# Fitting a two-helix minibinder to a DUF4168 protein

An aspartate on one helix of the target stands out: in the starting model, it takes a hydrogen bond from a binder tyrosine and a salt bridge from a binder lysine. The surrounding site is rich in methionine. The target is a DUF4168 domain-containing protein from Flavobacteriales, and the binder has 63 residues.

Target sequence: MKKLFLTLTLALASTALFAQIPSMNSMGIDPGKQTDMLMEQLASKIDMSDEQVAKMTDIHNEFFKAADKIVESGTMEQMNKLMGEKDSKVQSLLSKEDFIKYKEVTKQSTGALLDKMRKKSKE

Starting binder: SIEKLIRMIKTIKRLKKGLIKMIDEAIEEDDDDALYNAFTLLNYLQNKLVQVQKELKEALAAQ

This is the structural model for those sequences.
Amino acid sequence: MKKLFLTLTLALASTALFAQIPSMNSMGIDPGKQTDMLMEQLASKIDMSDEQVAKMTDIHNEFFKAADKIVESGTMEQMNKLMGEKDSKVQSLLSKEDFIKYKEVTKQSTGALLDKMRKKSKE
Amino acid sequence: SIEKLIRMIKTIKRLKKGLIKMIDEAIEEDDDDALYNAFTLLNYLQNKLVQVQKELKEALAAQ
Repeated sequence: MKKLFLTLTLALASTALFAQIPSMNSMGIDPGKQTDMLMEQLASKIDMSDEQVAKMTDIHNEFFKAADKIVESGTMEQMNKLMGEKDSKVQSLLSKEDFIKYKEVTKQSTGALLDKMRKKSKE
Repeated sequence: SIEKLIRMIKTIKRLKKGLIKMIDEAIEEDDDDALYNAFTLLNYLQNKLVQVQKELKEALAAQ
């Protein structure tokens, strides 16, 4: 028990050290897991009803599943259309205020990388 | 199959090139929403590429 606990703790700590940007490896494994991670991030910012949570989960499960199919033999046009359809469904489901928060969650998850890229392009 | 894995790698690389173009355009237009969407997909595609490349190497080693 103590030896297993130490091993598990060390593995989790090692994963956490590699997980800032690289947690994208786990996001690429399973559409359902990617949706669950996004929904956890959203729950901290948006108070959604049980019905809204269910519909948001369905929208994003469909989005990630369709993205997996486009990866097999699709086009950038199909990917752009998929992105627009996802955004349109989310916008129609959430209030204007909550849709702004939805977009802000996406910005926060990539904001540090974006700032780094903008600094590099000016230097 | 090996053929399918190779096709997926080619498709992913082509989609990444399209996303890099979208990122460049979003930076030029200062369109943060487009930039976040493009980065989200780029990170997804990069992780998928690594996974498919690993599967291809394992499949070739098993021949």

All structures and outcomes here come from computer prediction, with nothing measured at the bench. Each variant is built on the incumbent, the best design so far, and compared with it.

## D32E + D33E + L41F + Y44E

What happens when four positions on the binder's second helix change together? Predicted binding is far weaker. Binder Tyr44 had hydrogen-bonded to target Asp68, and Leu41 had rested against target Phe63, Met79 and Met83. The variant cannot be placed reliably, so its contacts are unknown. Repulsion between the new glutamate and target Asp68 is plausible, but no substitution is isolated.

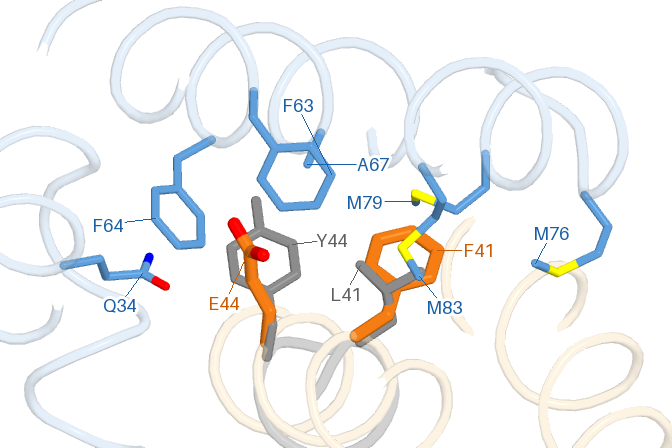
Y44E and L41F laid onto the earlier pose near target Phe63, Phe64 and Met79, with old side chains gray, new ones orange and target residues blue. These views use one predicted model apiece and draw its polar contacts as dashes; the discussion ignores those that don't recur across predictions.

## R7K

Does it matter which positive residue occupies this spot on the first helix? Predicted binding is essentially unchanged, and the incumbent stays. The arginine only grazes target Glu72, while lysine grazes Glu72 and Ser73, so little seems to be at stake.

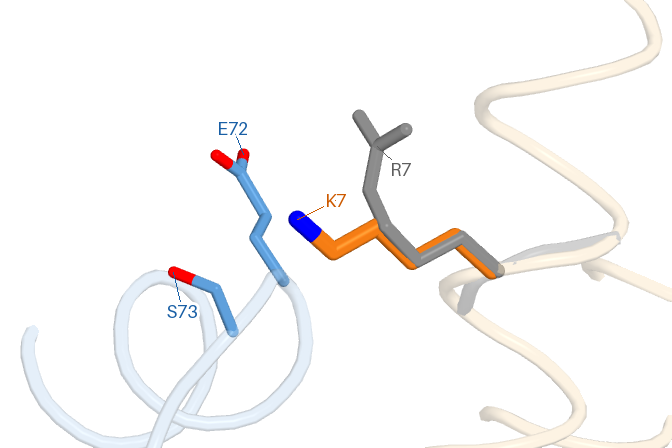
R7K beside target Glu72 and Ser73, with the old binder laid onto the new pose.

## D30Y + Y36I

What if the loop gains a tyrosine while the second helix gives one up? The variant scores level with the incumbent and is not kept. Binder Tyr30 leans on target Arg118, replacing a salt bridge. Ile36 still touches target Lys107 but loses the hydrogen bond to its backbone. The binder shifts and makes contacts elsewhere, which may compensate.

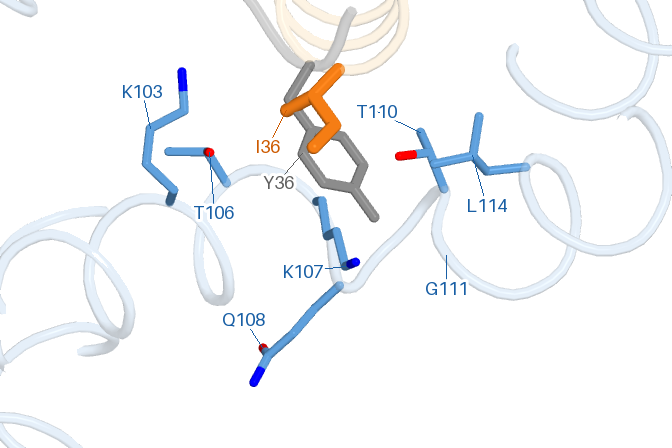
Y36I near target Thr106, Lys107 and Leu114.

## F39A

How does the second helix fare with a ring cut to a methyl group? Predicted binding is stronger, and F39A is carried forward. Binder Phe39 touched target Leu114 and Met117, whereas alanine keeps only Leu114. Since the binder also repositions, the ring may have hindered a better fit.

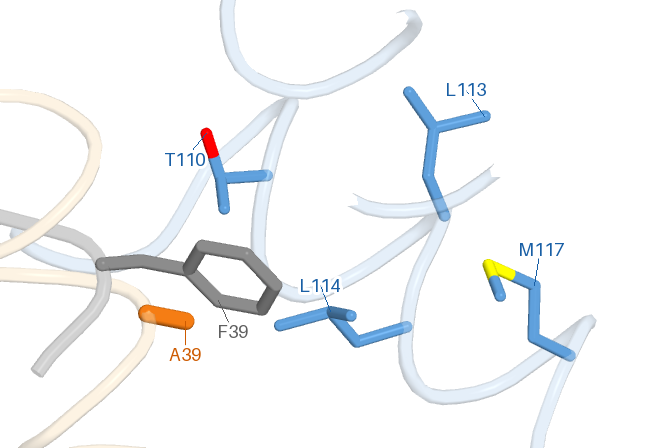
F39A facing target Leu114 and Met117.

## K54E

What does reversing a charge late in the second helix do? It makes no real difference to predicted binding and is dropped. Neither side chain contacts the target consistently. The binder moves, and its Tyr36 gains a hydrogen bond to target Asp87, without net benefit.

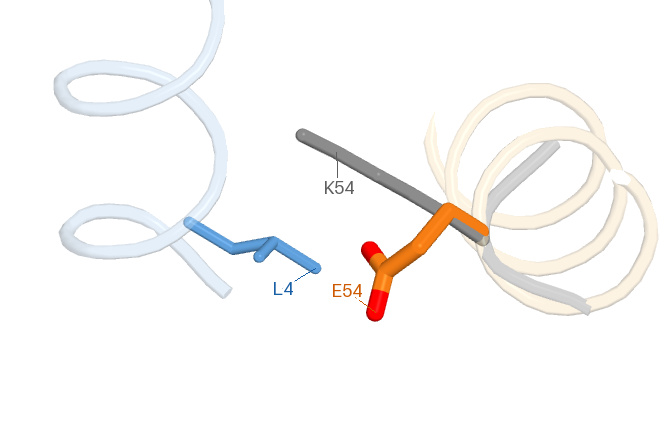
K54E with target Leu4, the old binder laid onto the new pose.

## R7Y + I27M + L35I + E55A

And four substitutions spread across both helices? This variant scores below the incumbent. Binder Tyr7 meets target Ser73, while Met27 and Ala55 only brush the target. Position 35 loses its contact with target Leu114, perhaps because isoleucine branches close to the backbone, though the binder shifts and any of the four could contribute.

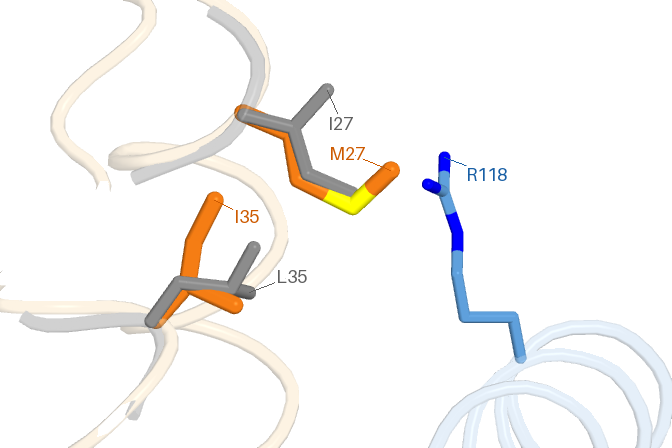
I27M and L35I with target Arg118, the old binder laid onto the new pose.

## M22Q

What follows when a first-helix methionine becomes a polar amide? Predicted binding strengthens, and this variant becomes the incumbent. Yet glutamine touches target Met76 and Asn80 more lightly than methionine did. The gain may come from the binder resettling: its Ile20 reaches target Met117, Ile23 reaches target Leu114, and Tyr36 hydrogen-bonds to target Asp87.

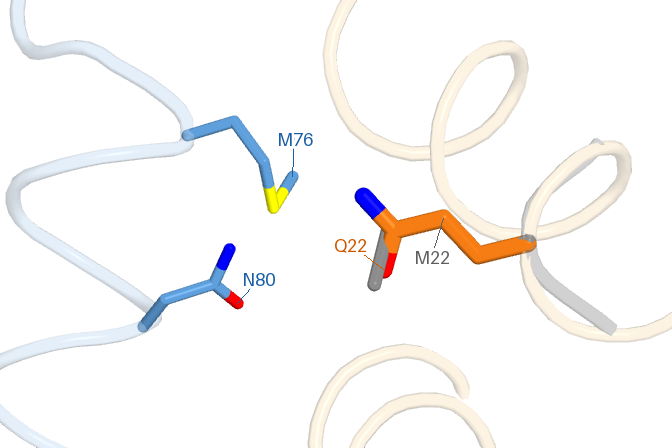
M22Q by target Met76 and Asn80, with the old binder laid onto the new pose.

## I12Y + L15F + D32E + Y44F

How do three aromatic substitutions and a longer acid combine? The variant scores far below the incumbent. Binder Tyr12 keeps target Val71, and Phe15 broadens its contacts. However, Glu32 loses the salt bridge to target Lys107, and Phe44, lacking a hydroxyl, loses the hydrogen bonds to target Ala67 and Asp68. Binder Arg14 also releases the backbone of target Gly74. These polar losses probably outweigh the added nonpolar contact.

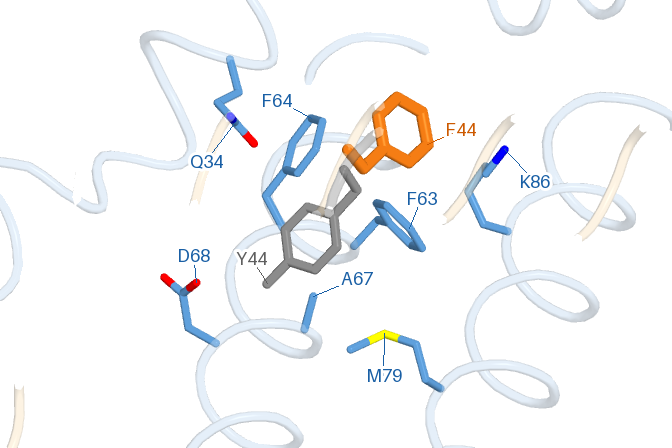
Y44F near target Phe64, Ala67 and Asp68.

## L19F + I20L

What about reshaping two neighboring hydrophobic residues on the first helix? Predicted binding is stronger, and both are kept. Binder Leu19 reached only target Met76, but phenylalanine also covers Met79 and Asn80. Position 20 stays against target Met117. Flexible methionines mold well around rings, making Phe19 the likelier contributor, although it is not tested alone.

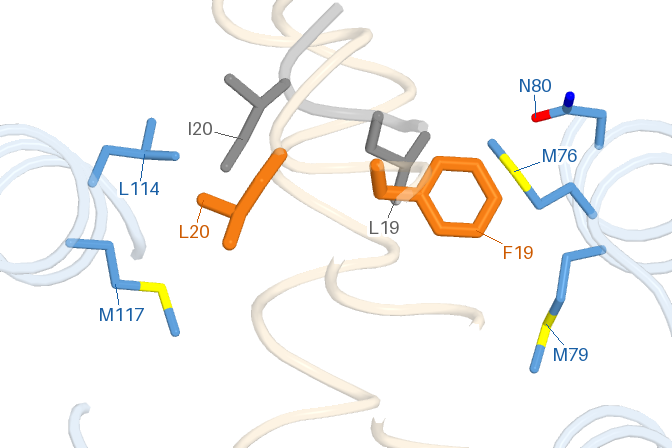
L19F and I20L with target Met76, Met79, Asn80 and Met117.

## Y36F

What is this tyrosine's hydroxyl worth? Without it, predicted binding is weaker. In the incumbent, binder Tyr36 hydrogen-bonds to target Lys86 and Asp87. Phenylalanine cannot, and lies against target Lys107 and Leu114 instead, while binder Asp33 loses its salt bridge to target Lys103. The hydroxyl seems useful in this arrangement; the earlier, neutral variant containing Y36I came from a design without those hydrogen bonds.

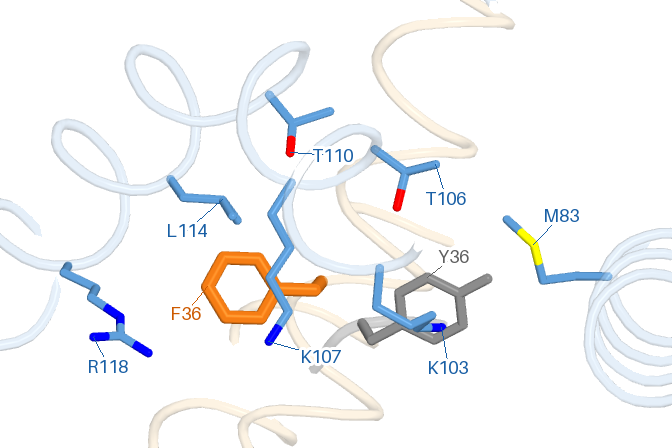
Y36F among target Met83, Lys103, Lys107 and Leu114.

## K4R

Does arginine differ from lysine near the binder's N-terminus? The two score about the same, so lysine stays. Both form a salt bridge with target Glu72, suggesting that either positive group serves.

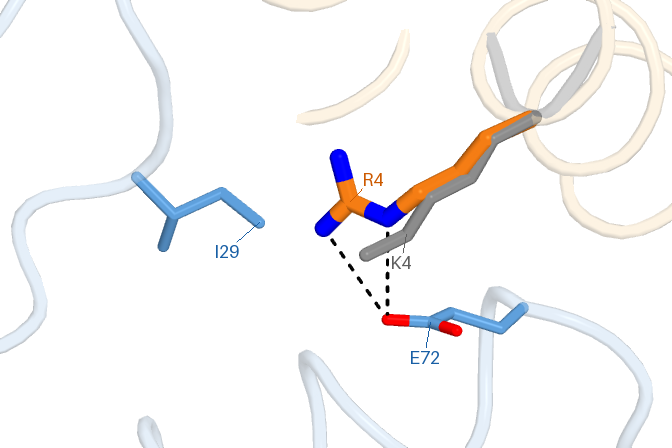
K4R by target Glu72 and Ile29, with the old binder laid onto the new pose.

## N43R

What does a long, charged side chain do midway along the second helix? Predicted binding holds steady, and the incumbent remains. Binder Asn43 rests against target Thr110, whereas arginine hydrogen-bonds to target Ser109, apparently an even trade.

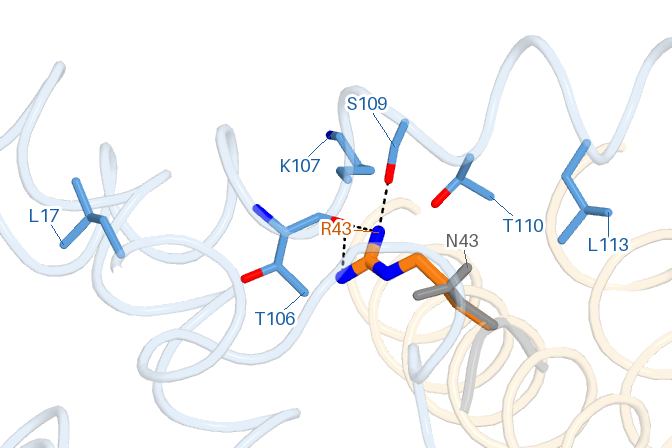
N43R beside target Ser109 and Thr110.

## L20V + D24F + L35A + Y36H

What if three side chains shrink and an acid becomes aromatic? This variant scores above the incumbent, and all four substitutions are adopted. Binder Phe24 reaches target Met117 and Ser121, where aspartate had no lasting contact, while Val20 eases away from Met117. Ala35 sits against target Leu114, which leucine had come only to graze. His36 gives up tyrosine's hydrogen bonds but, unlike phenylalanine, forms another, to target Thr110. The credit cannot be divided among them.

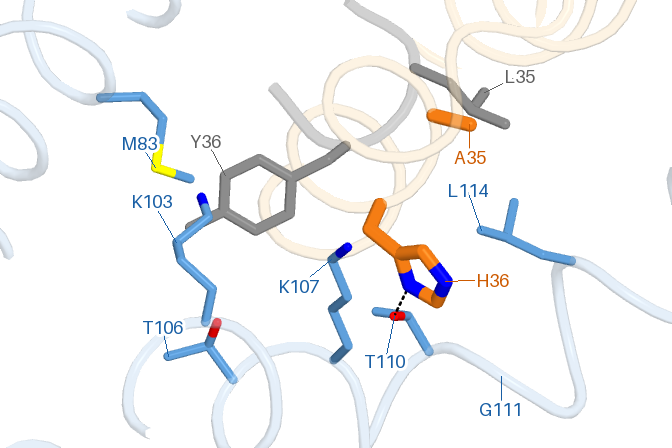
Y36H and L35A near target Lys107, Thr110 and Leu114.

## F24Y + A35F + L41T + L42M

How does this mix of larger and smaller side chains fare? Predicted binding is much weaker. Binder Phe35 spreads over target Thr110, Leu113, Leu114 and Met117, while Tyr24 and Met42 engage the target's N-terminal stretch. But the binder moves, its Asp32 loses target Lys107, its Ala39 loses target Leu114, and Thr41 falls short of target Met83. Bulk at position 35 may force a poorer fit, though the other substitutions could share the blame.

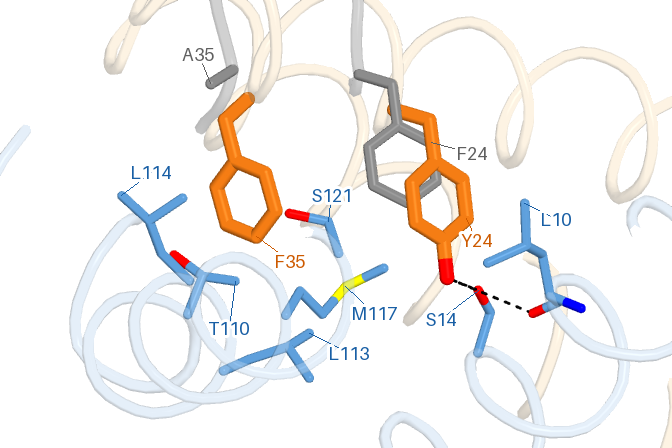
F24Y and A35F with target Leu10, Ser14, Leu114 and Met117.

## L15E + E55W

What happens when one helix gains an acid and the other trades one for tryptophan? The variant scores far below the incumbent. Binder Glu15 keeps target Met76 but loses Thr75, and nearby binder Thr11 lets go of target Val71, Glu72 and Ser73. Trp55 finds target Met27. A charge against a largely nonpolar patch is the likelier cause.

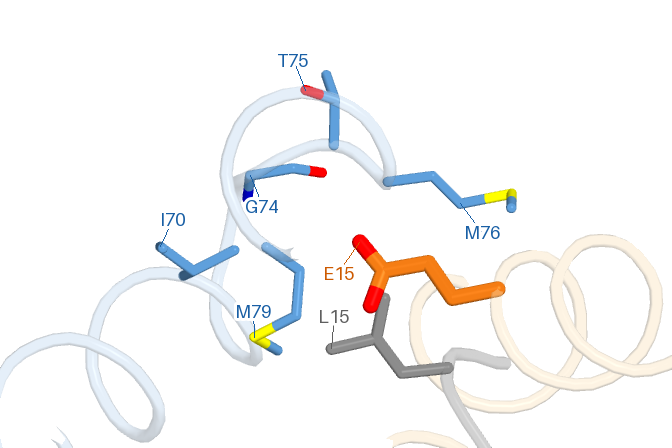
L15E near target Ile70, Thr75 and Met76.

## Q22E + N47Q

What about turning one amide into an acid and lengthening another? Predicted binding is about the same, and neither is retained. Binder Glu22, like glutamine in the incumbent, touches target Met76 and hydrogen-bonds to Asn80. Gln47 adds a hydrogen bond to target Gln34 without evident gain.

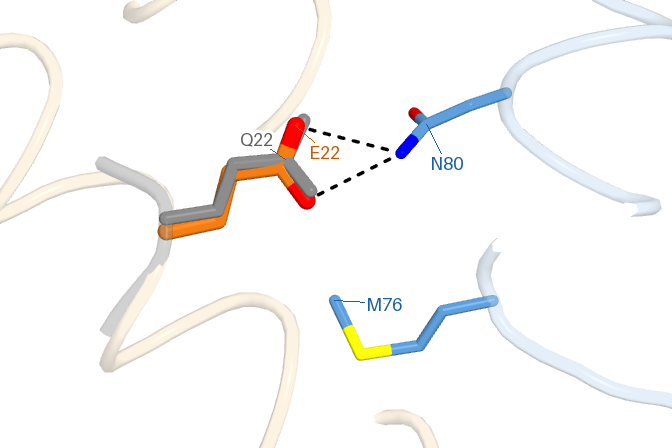
Q22E beside target Met76 and Asn80.

## What the target asks of a binder

The best design carries L19F + I20V + M22Q + D24F + L35A + Y36H + F39A. It scores far above the start, with a confidently modelled interface.

Final binder: SIEKLIRMIKTIKRLKKGFVKQIFEAIEEDDDDAAHNAATLLNYLQNKLVQVQKELKEALAAQ

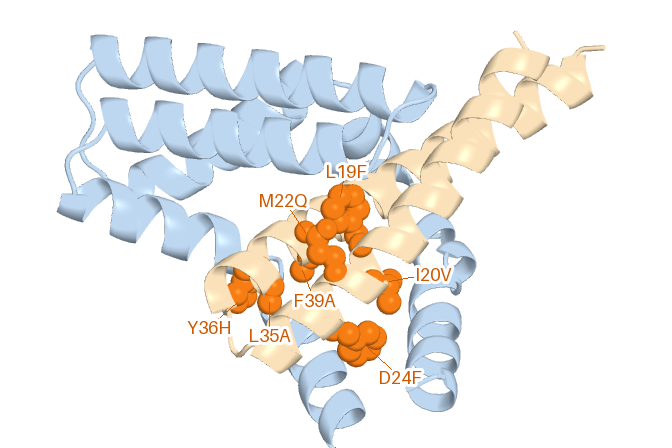
The final complex, with the target pale blue, the binder pale orange and side chains that differ from the start as orange spheres.

The predictions favor hydrophobic binder residues against the target's methionines: Leu15 and Phe19 at Met76, Leu41 at Met79 and Met83, and Phe24 at Met117. Facing target Leu114, they favor small side chains at binder positions 35 and 39, with the direct evidence coming from 39.

Among polar contacts, they favor keeping binder Tyr44 and Lys48 at target Asp68, Asp32 at target Lys107 and Arg118, and a positive residue at position 4 for target Glu72. Binder position 22 suits glutamine or glutamate beside target Asn80, and position 36 suits a ring that can hydrogen-bond.

The changes to avoid are bulk at binder position 39, phenylalanine at 36 and, more tentatively, larger residues at 35 or replacement of Leu15, Asp32, Leu41 or Tyr44. That last advice rests on combined substitutions. Across these predictions, how the whole binder settles appears to matter more than how much any one side chain touches.